# Designing a minibinder for a YkgJ family cysteine cluster protein

How can a small helical protein cover a greasy surface that has charged groups scattered through it? That is the problem posed by this site on a YkgJ family cysteine cluster protein from Novosphingobium. Its helices present nonpolar side chains such as F132, V151, F154 and F159 among the charges of E114, R148, K152 and R158, with a loop around P140 and D141 at one edge.

Target sequence: MSAAAPDLTLESRLCLACGLCCDGTLYEDAKIREDEISDVESIGLTTSRNAQGHPTFAFACHYLDGACCTRYEQWRPSVCSKFFCRVQQRARAGELTEGQALEKIAAARQLVTEVKAVLPDGMPIVEARHHFTRIAARQPDLSPIEARFAVKMFVLERFLDLEFRKADKGHLPAASTSSTPA

Starting binder, 63 residues: MSEKQRRTKKYILEALDEEVKKLKNFGLYDGKKYPEKAKELLENDSEDNSIFDIMAEAAKLLD

Structure prediction before any mutation:
Amino acid sequence: MSAAAPDLTLESRLCLACGLCCDGTLYEDAKIREDEISDVESIGLTTSRNAQGHPTFAFACHYLDGACCTRYEQWRPSVCSKFFCRVQQRARAGELTEGQALEKIAAARQLVTEVKAVLPDGMPIVEARHHFTRIAARQPDLSPIEARFAVKMFVLERFLDLEFRKADKGHLPAASTSSTPA
Amino acid sequence: MSEKQRRTKKYILEALDEEVKKLKNFGLYDGKKYPEKAKELLENDSEDNSIFDIMAEAAKLLD
């Protein structure tokens, strides 16, 4: 059990405290390179292709344990070590202290917990956006728990867009189906 | 406005009130930009206002 070791880079310490990419909160999948497909499959990840034909693997990643990637010190697809969310980018740029970045991560994780409390039993967070789309297609007839979910989902998605995802013009939670950048 | 739409707006207004309290407790909302406009639109009987467009406006309290 090794989290946030002092000799890791700032970006690595934040990543190991976060887990929001790997659990599918921020993005539904990760883009990989064509020449990585065999290696990605060799470690048990299932590859697919997105609508543009680019190879991907889906989140939630089964190597995630809590907030920590259990392959962090082993080979991983290049996107896992080369992608940095906006919180990591701003911390690297000195725009956020490590403490401020960790506060944003903790806030996002708390908002995820709030959404999970009102999702159907056993539904993982990566499915929340699809669940929201199904509910939105049936408005205006929501139950009380569906209304609580909708409110919490809008708040979570807004916070993620403001703080974590790369810039998106006029992004709204109901219209967001973001892929992982590569 | 249909009875289903009125009930849904009521449930959303109640959920919004609770969520504002939780966001204050989390330190994510300081009270300066209160969602009064969103609440007013949710309480309006007009069918011109989409519930989800109103909720998107309410989420700006995080800005």

All structures and outcomes here are computed, not measured: each effect comes from comparing how a model rates the predicted interfaces. Every mutant is built on the current lead, the best design so far, and judged against it. Substitutions are always in the binder.

## Helix 3 and the later turns of helix 1

What do I51L and F52M do together? Binder I51 only grazes the target's Q139 and P140, while F52 rests against F132, A136, Q139, L142 and F154.

Prediction: Binding is essentially unchanged, and the starting design remains the lead. L51 lies against Q139 and makes a backbone hydrogen bond with it, while M52 keeps F132, A136 and F154. A flexible nonpolar chain seems an adequate substitute for the ring.

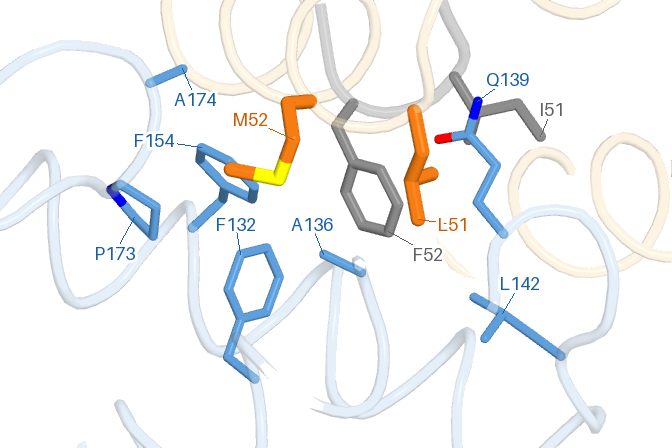
I51L and F52M near target F132, A136, Q139, L142 and F154, with old side chains gray, new ones orange and target residues blue. Here and below, any dashes link polar atoms that lie close in one sampled model; the text counts only contacts that most of the models share.

What follows from F26I? The binder's F26, in helix 1, lies across target Q110, L111 and E114.

Prediction: Affinity stays about level, so the lead stands. I26 reaches only Q110, which suggests that the ring's other contacts contribute little.

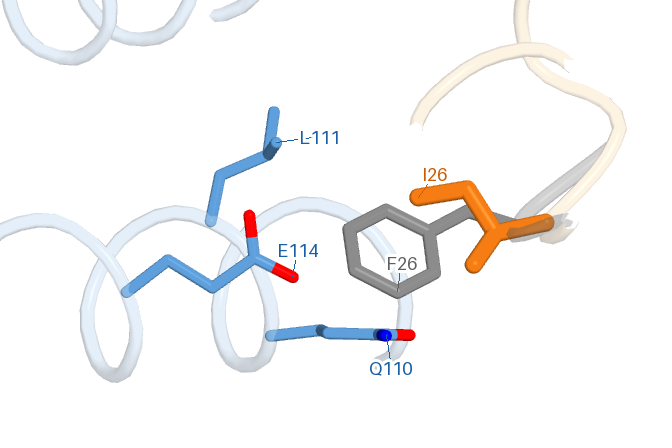
F26I beside target Q110, L111 and E114.

How does the pair E19L and F52L fare? Binder E19 touches target V151 and forms a salt bridge with K152, but also sits near the like charge of E114. F52 occupies the patch around target F132.

Prediction: The score hardly distinguishes this mutant from the lead, which is kept. L19 meets target V151, K152 and V155, and L52 retains F132, A136 and Q139. Contacts elsewhere shift in both directions. Nonpolar packing and relief from repulsion may offset the lost salt bridge.

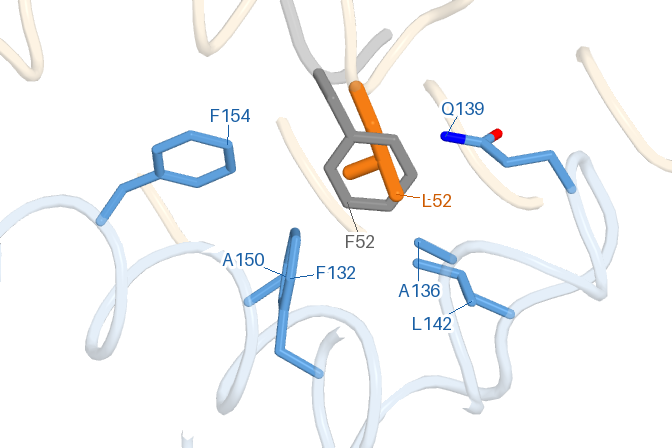
F52L, one substitution of the pair, near target F132, A136, Q139, L142 and F154.

What is the effect of M55I? In binder helix 3, M55 nestles against target A150, V151 and F154.

Prediction: Binding is comparable, and the lead is retained. I55 keeps V151 and F154 but lets go of A150, while binder L16 picks up V151. This patch apparently accepts more than one nonpolar shape.

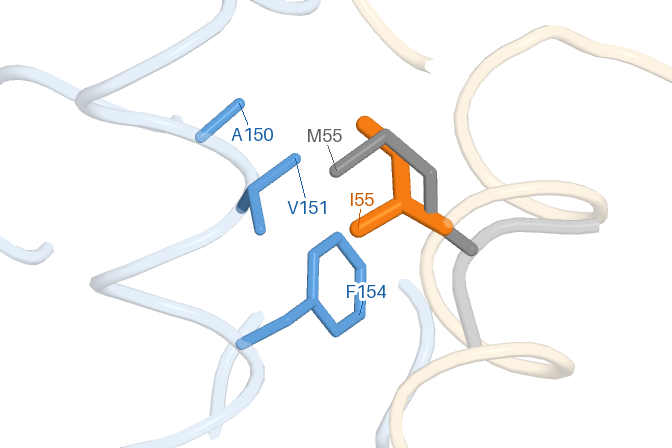
M55I beside target A150, V151 and F154.

And M55D, facing the same target residues?

Prediction: Affinity is far lower, and the mutant is dropped. The model cannot place it on the target with confidence. Aspartate would have to shed water against nonpolar groups that offer no compensating charge, a plausible reason for it to differ so much from isoleucine.

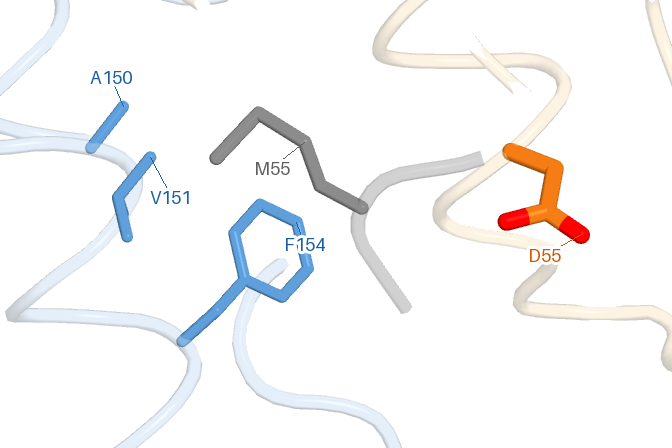
M55D laid onto the earlier design's pose, with target A150, V151 and F154.

## Helix 1 along the target's P140 to V151 stretch

What happens with A15T? The methyl group of binder A15 sits against target R148 and V151.

Prediction: Binding is sharply reduced, so the lead stays. No reliable bound arrangement emerges. Threonine's branched side chain may crowd a spot where the helices come close, and it is less suited to a helix than alanine.

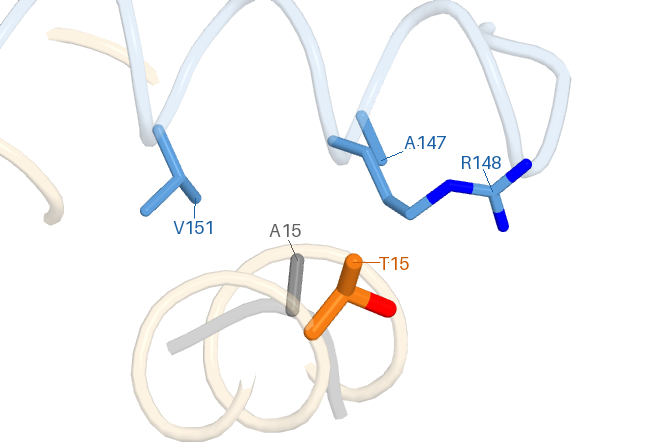
A15T laid onto the earlier design's pose, with target A147, R148 and V151.

What about E18I? Binder E18 makes only glancing contact with target R148.

Prediction: The mutant is much inferior by the score and is set aside. Its position on the target is uncertain, and the slight original contact does not explain so large an effect. Glutamate might help through longer-range attraction to R148 or by stabilizing its own helix.

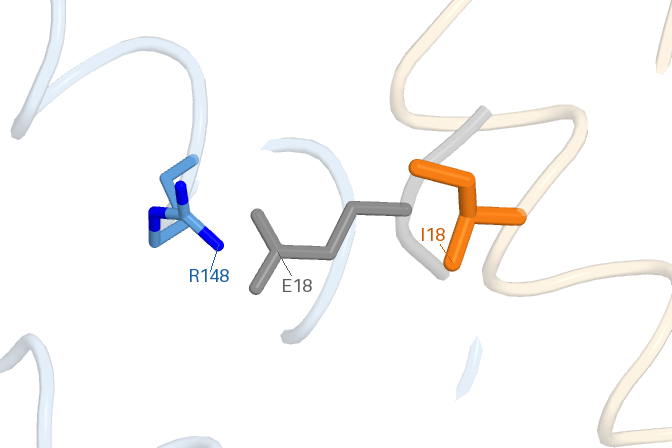
E18I near target R148.

How does Y11K affect the interface? The ring of binder Y11 covers target S143 and P144.

Prediction: Affinity decreases steeply, leaving the lead in place. The model finds no convincing complex. Aromatic rings stack well on proline, and a flexible, charged lysine probably cannot replace that flat surface.

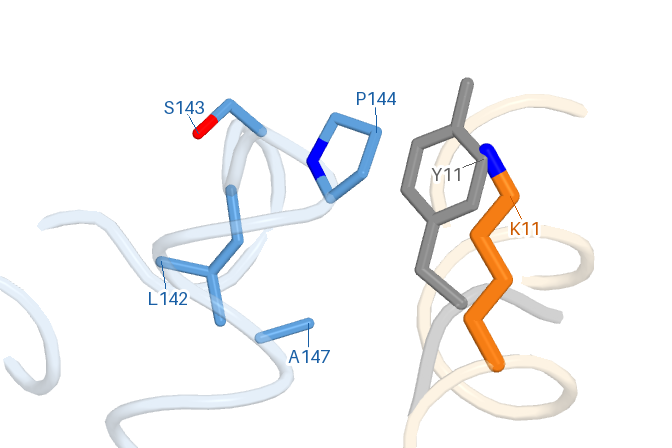
Y11K beside target L142, S143, P144 and A147.

What does A15K do where alanine meets target R148 and V151?

Prediction: This substitution is expected to diminish binding greatly and is not kept. Again there is no dependable placement. Lysine could be repelled by R148, but neutral threonine also fares badly, so lack of room is the simpler shared explanation.

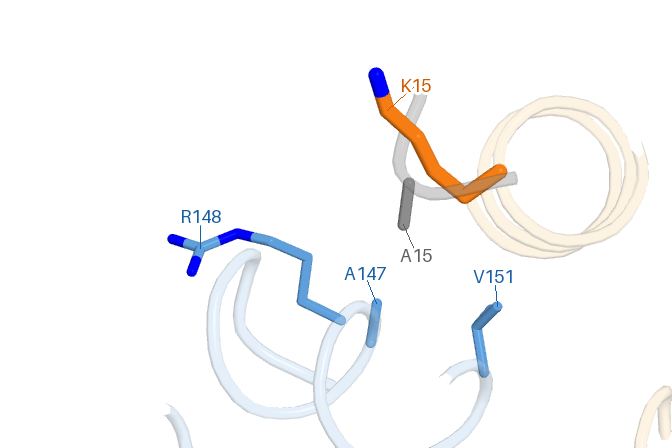
A15K beside target A147, R148 and V151.

What comes of combining T8I with I51N? Binder T8 lies against target P140 and L142 and hydrogen-bonds to their backbone. I51 brushes Q139 and P140.

Prediction: Binding is heavily reduced, and neither substitution is carried forward. The bound arrangement becomes uncertain. Isoleucine lacks the hydroxyl that probably fastens T8 to the loop, but asparagine at 51 could also disturb helix 3, so the cause cannot be assigned to either alone.

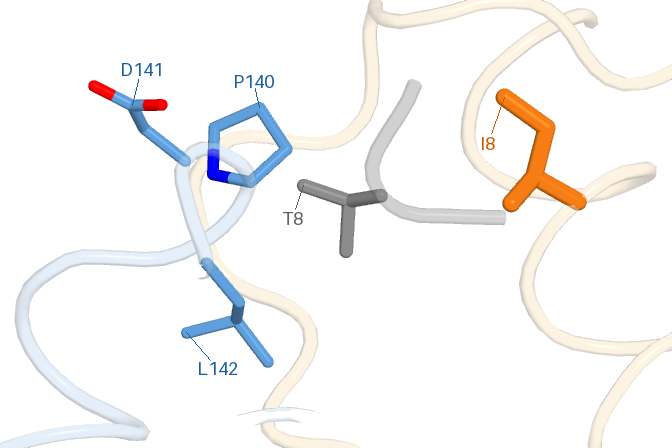
T8I, one substitution of the pair, laid onto the earlier design's pose with target P140, D141 and L142.

## Helix 2 and the loop side of the site

What is the result of G31F? G31, in binder helix 2, has no consistent contact with the target.

Prediction: Affinity is higher, and this mutant becomes the current lead. F31 settles against target F159, L162 and E163. Binder I12 and L16 gain V151, although F52 loses F154 and M55 loses A150 and V151. The ring likely buries nonpolar surface that glycine cannot reach, and replacing glycine may also steady the helix.

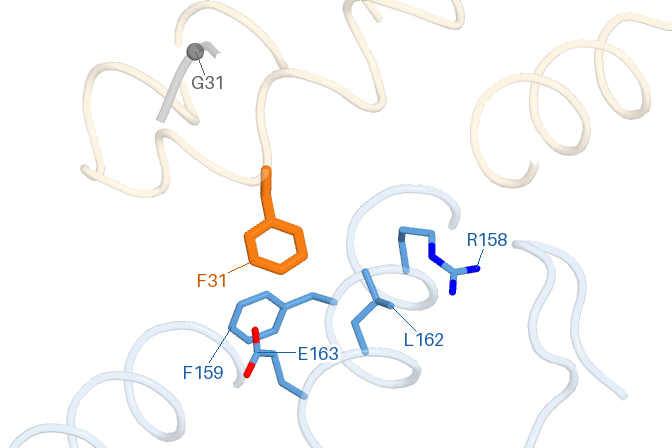
G31F with the old binder laid onto the new pose, beside target R158, F159, L162 and E163.

How do K4R and S50A compare with the current lead? There, binder K4 touches target D141 and forms a salt bridge with it, while S50 hydrogen-bonds to Q139.

Prediction: Binding is practically unchanged, so the G31F design continues. R4 still touches D141 but without the salt bridge, and A50 only skims Q139. These polar links may be worth little because water competes for them.

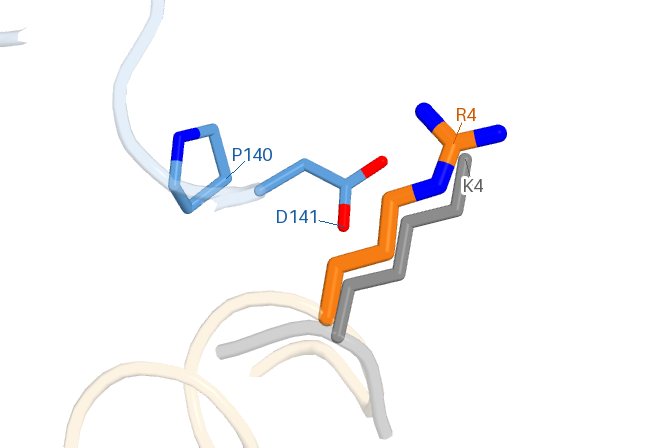
K4R, one substitution of the pair, beside target P140 and D141.

What does Y34L change? In the current lead, binder Y34 leans on target F154, R158 and L162.

Prediction: Affinity is similar, and the lead holds. L34 keeps F154 and R158. Elsewhere, binder F31 gains V155 and R158, and E18 pairs with R148, while the salt bridge from binder R7 to D141 disappears. Leucine seems to supply enough nonpolar surface here.

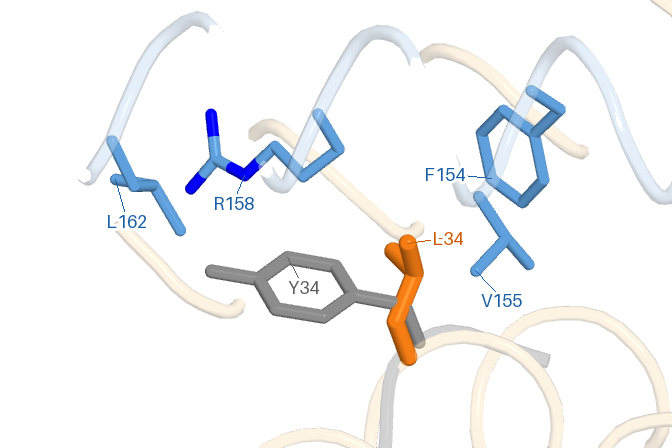
Y34L among target F154, V155, R158 and L162.

And R7K together with Y34Q? Binder R7 forms that salt bridge with target D141, and Y34 meets F154, R158 and L162.

Prediction: Affinity is much lower, and the pair is discarded. K7 has no lasting target contact, Q34 retains F154 and R158, and binder D63 loses its salt bridge with R158. The Y34L mutant gives up the R7 bridge without evident cost, so polar glutamine against F154 is a reasonable suspect, though neither substitution is tested alone.

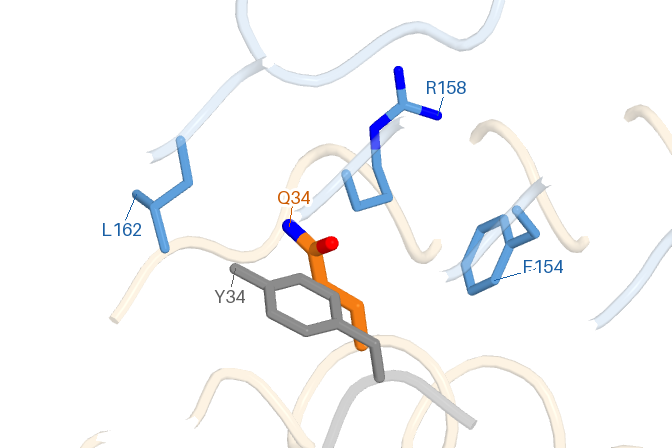
Y34Q, one substitution of the pair, beside target F154, R158 and L162.

## The patches around target F132 and Q110

What does F52M do by itself? Binder F52 now contacts target F132, I135, A136, Q139, L142 and A150.

Prediction: There is no appreciable change in binding, and the lead remains. M52 keeps F132, I135, A136 and A150, while binder R7 again loses its bridge to D141. The patch appears to need nonpolar bulk more than an aromatic ring.

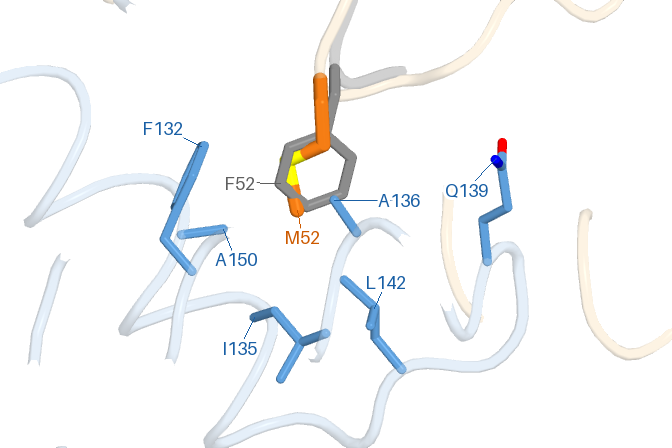
F52M among target F132, I135, A136, Q139, L142 and A150.

How do K22Y and F26M fare as a pair? In the current lead, binder K22 sits near the like charge of target K152, and F26 touches Q110 and E114.

Prediction: Affinity increases, and both substitutions join G31F in the current lead. Y22 lies against target E114, M26 contacts Q110, and binder M55 gains F132 and A150. Replacing a repelled lysine with a broad neutral ring may help, but the gain belongs to the pair.

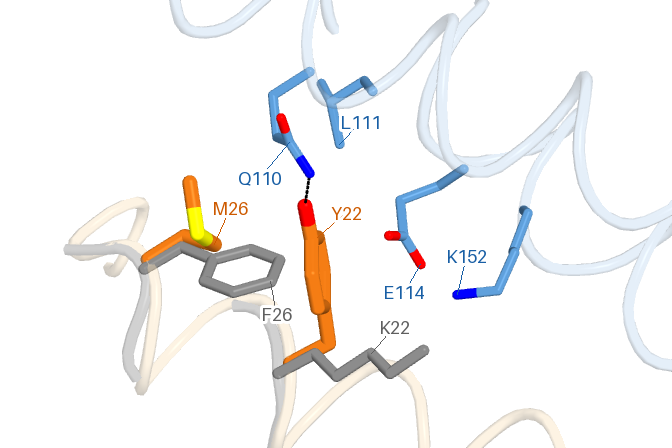
K22Y and F26M near target Q110, L111, E114 and K152.

What is the effect of F52Y? In this lead, binder F52 fits against target F132, I135, A136, L142 and A150.

Prediction: The mutant is about equal by the score and is not adopted. Y52 keeps only F132 and A136. Binder I51 gains Q139, while M55 loses F132 and R7 loses its bridge to D141. The added hydroxyl seems to be accommodated without benefit.

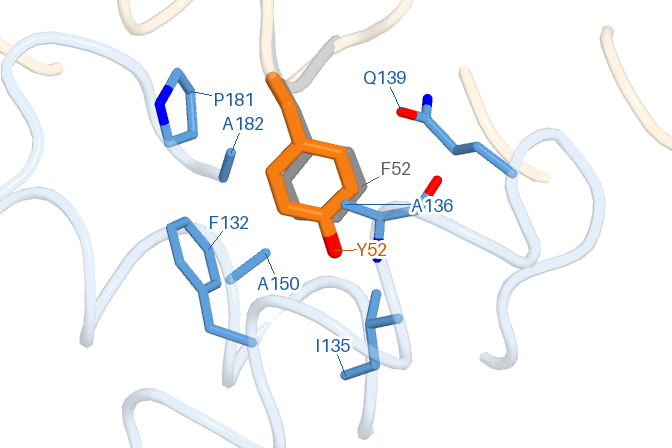
F52Y near target F132, I135, A136, Q139 and A150.

## What this target asks of a binder

The best design carries K22Y, F26M and G31F. Its predicted affinity is far higher than that of the start, and its interface is modelled with confidence.

Final binder: MSEKQRRTKKYILEALDEEVKYLKNMGLYDFKKYPEKAKELLENDSEDNSIFDIMAEAAKLLD

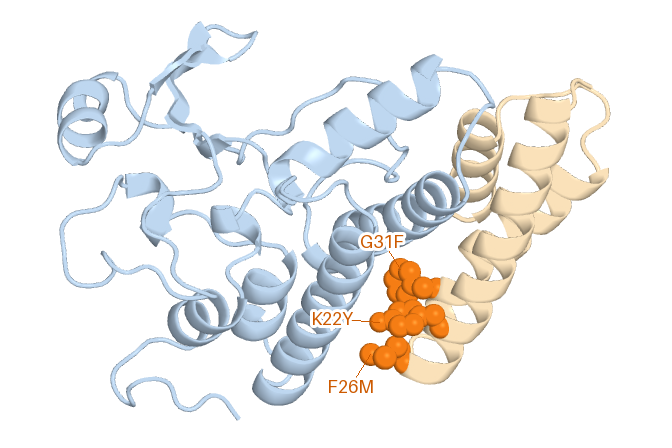
The whole final complex, with the target pale blue, the binder pale orange and the side chains that differ from the start as orange spheres.

Along binder helix 1, the predictions favor aromatic Y11 over target P144, small A15 against R148 and V151, and glutamate at 18, though the reason for the last is unclear. T8, which hydrogen-bonds to the target loop's backbone, is also prudent to keep, although it is changed only alongside I51N.

On helices 2 and 3, they favor nonpolar coverage: phenylalanine at 31 against target F159 and L162, tyrosine or leucine at 34 against F154, phenylalanine, methionine or tyrosine at 52 by F132, and methionine or isoleucine at 55 by V151 and F154. Near target Q110 and E114, they favor Y22 and M26 together. The salt bridges from binder positions 4, 7 and 19 look less important, since each can be lost in a mutant with similar predicted binding.

The predictions argue against aspartate at 55, larger side chains at 15, lysine at 11, isoleucine at 18, and the pairs T8I with I51N and R7K with Y34Q.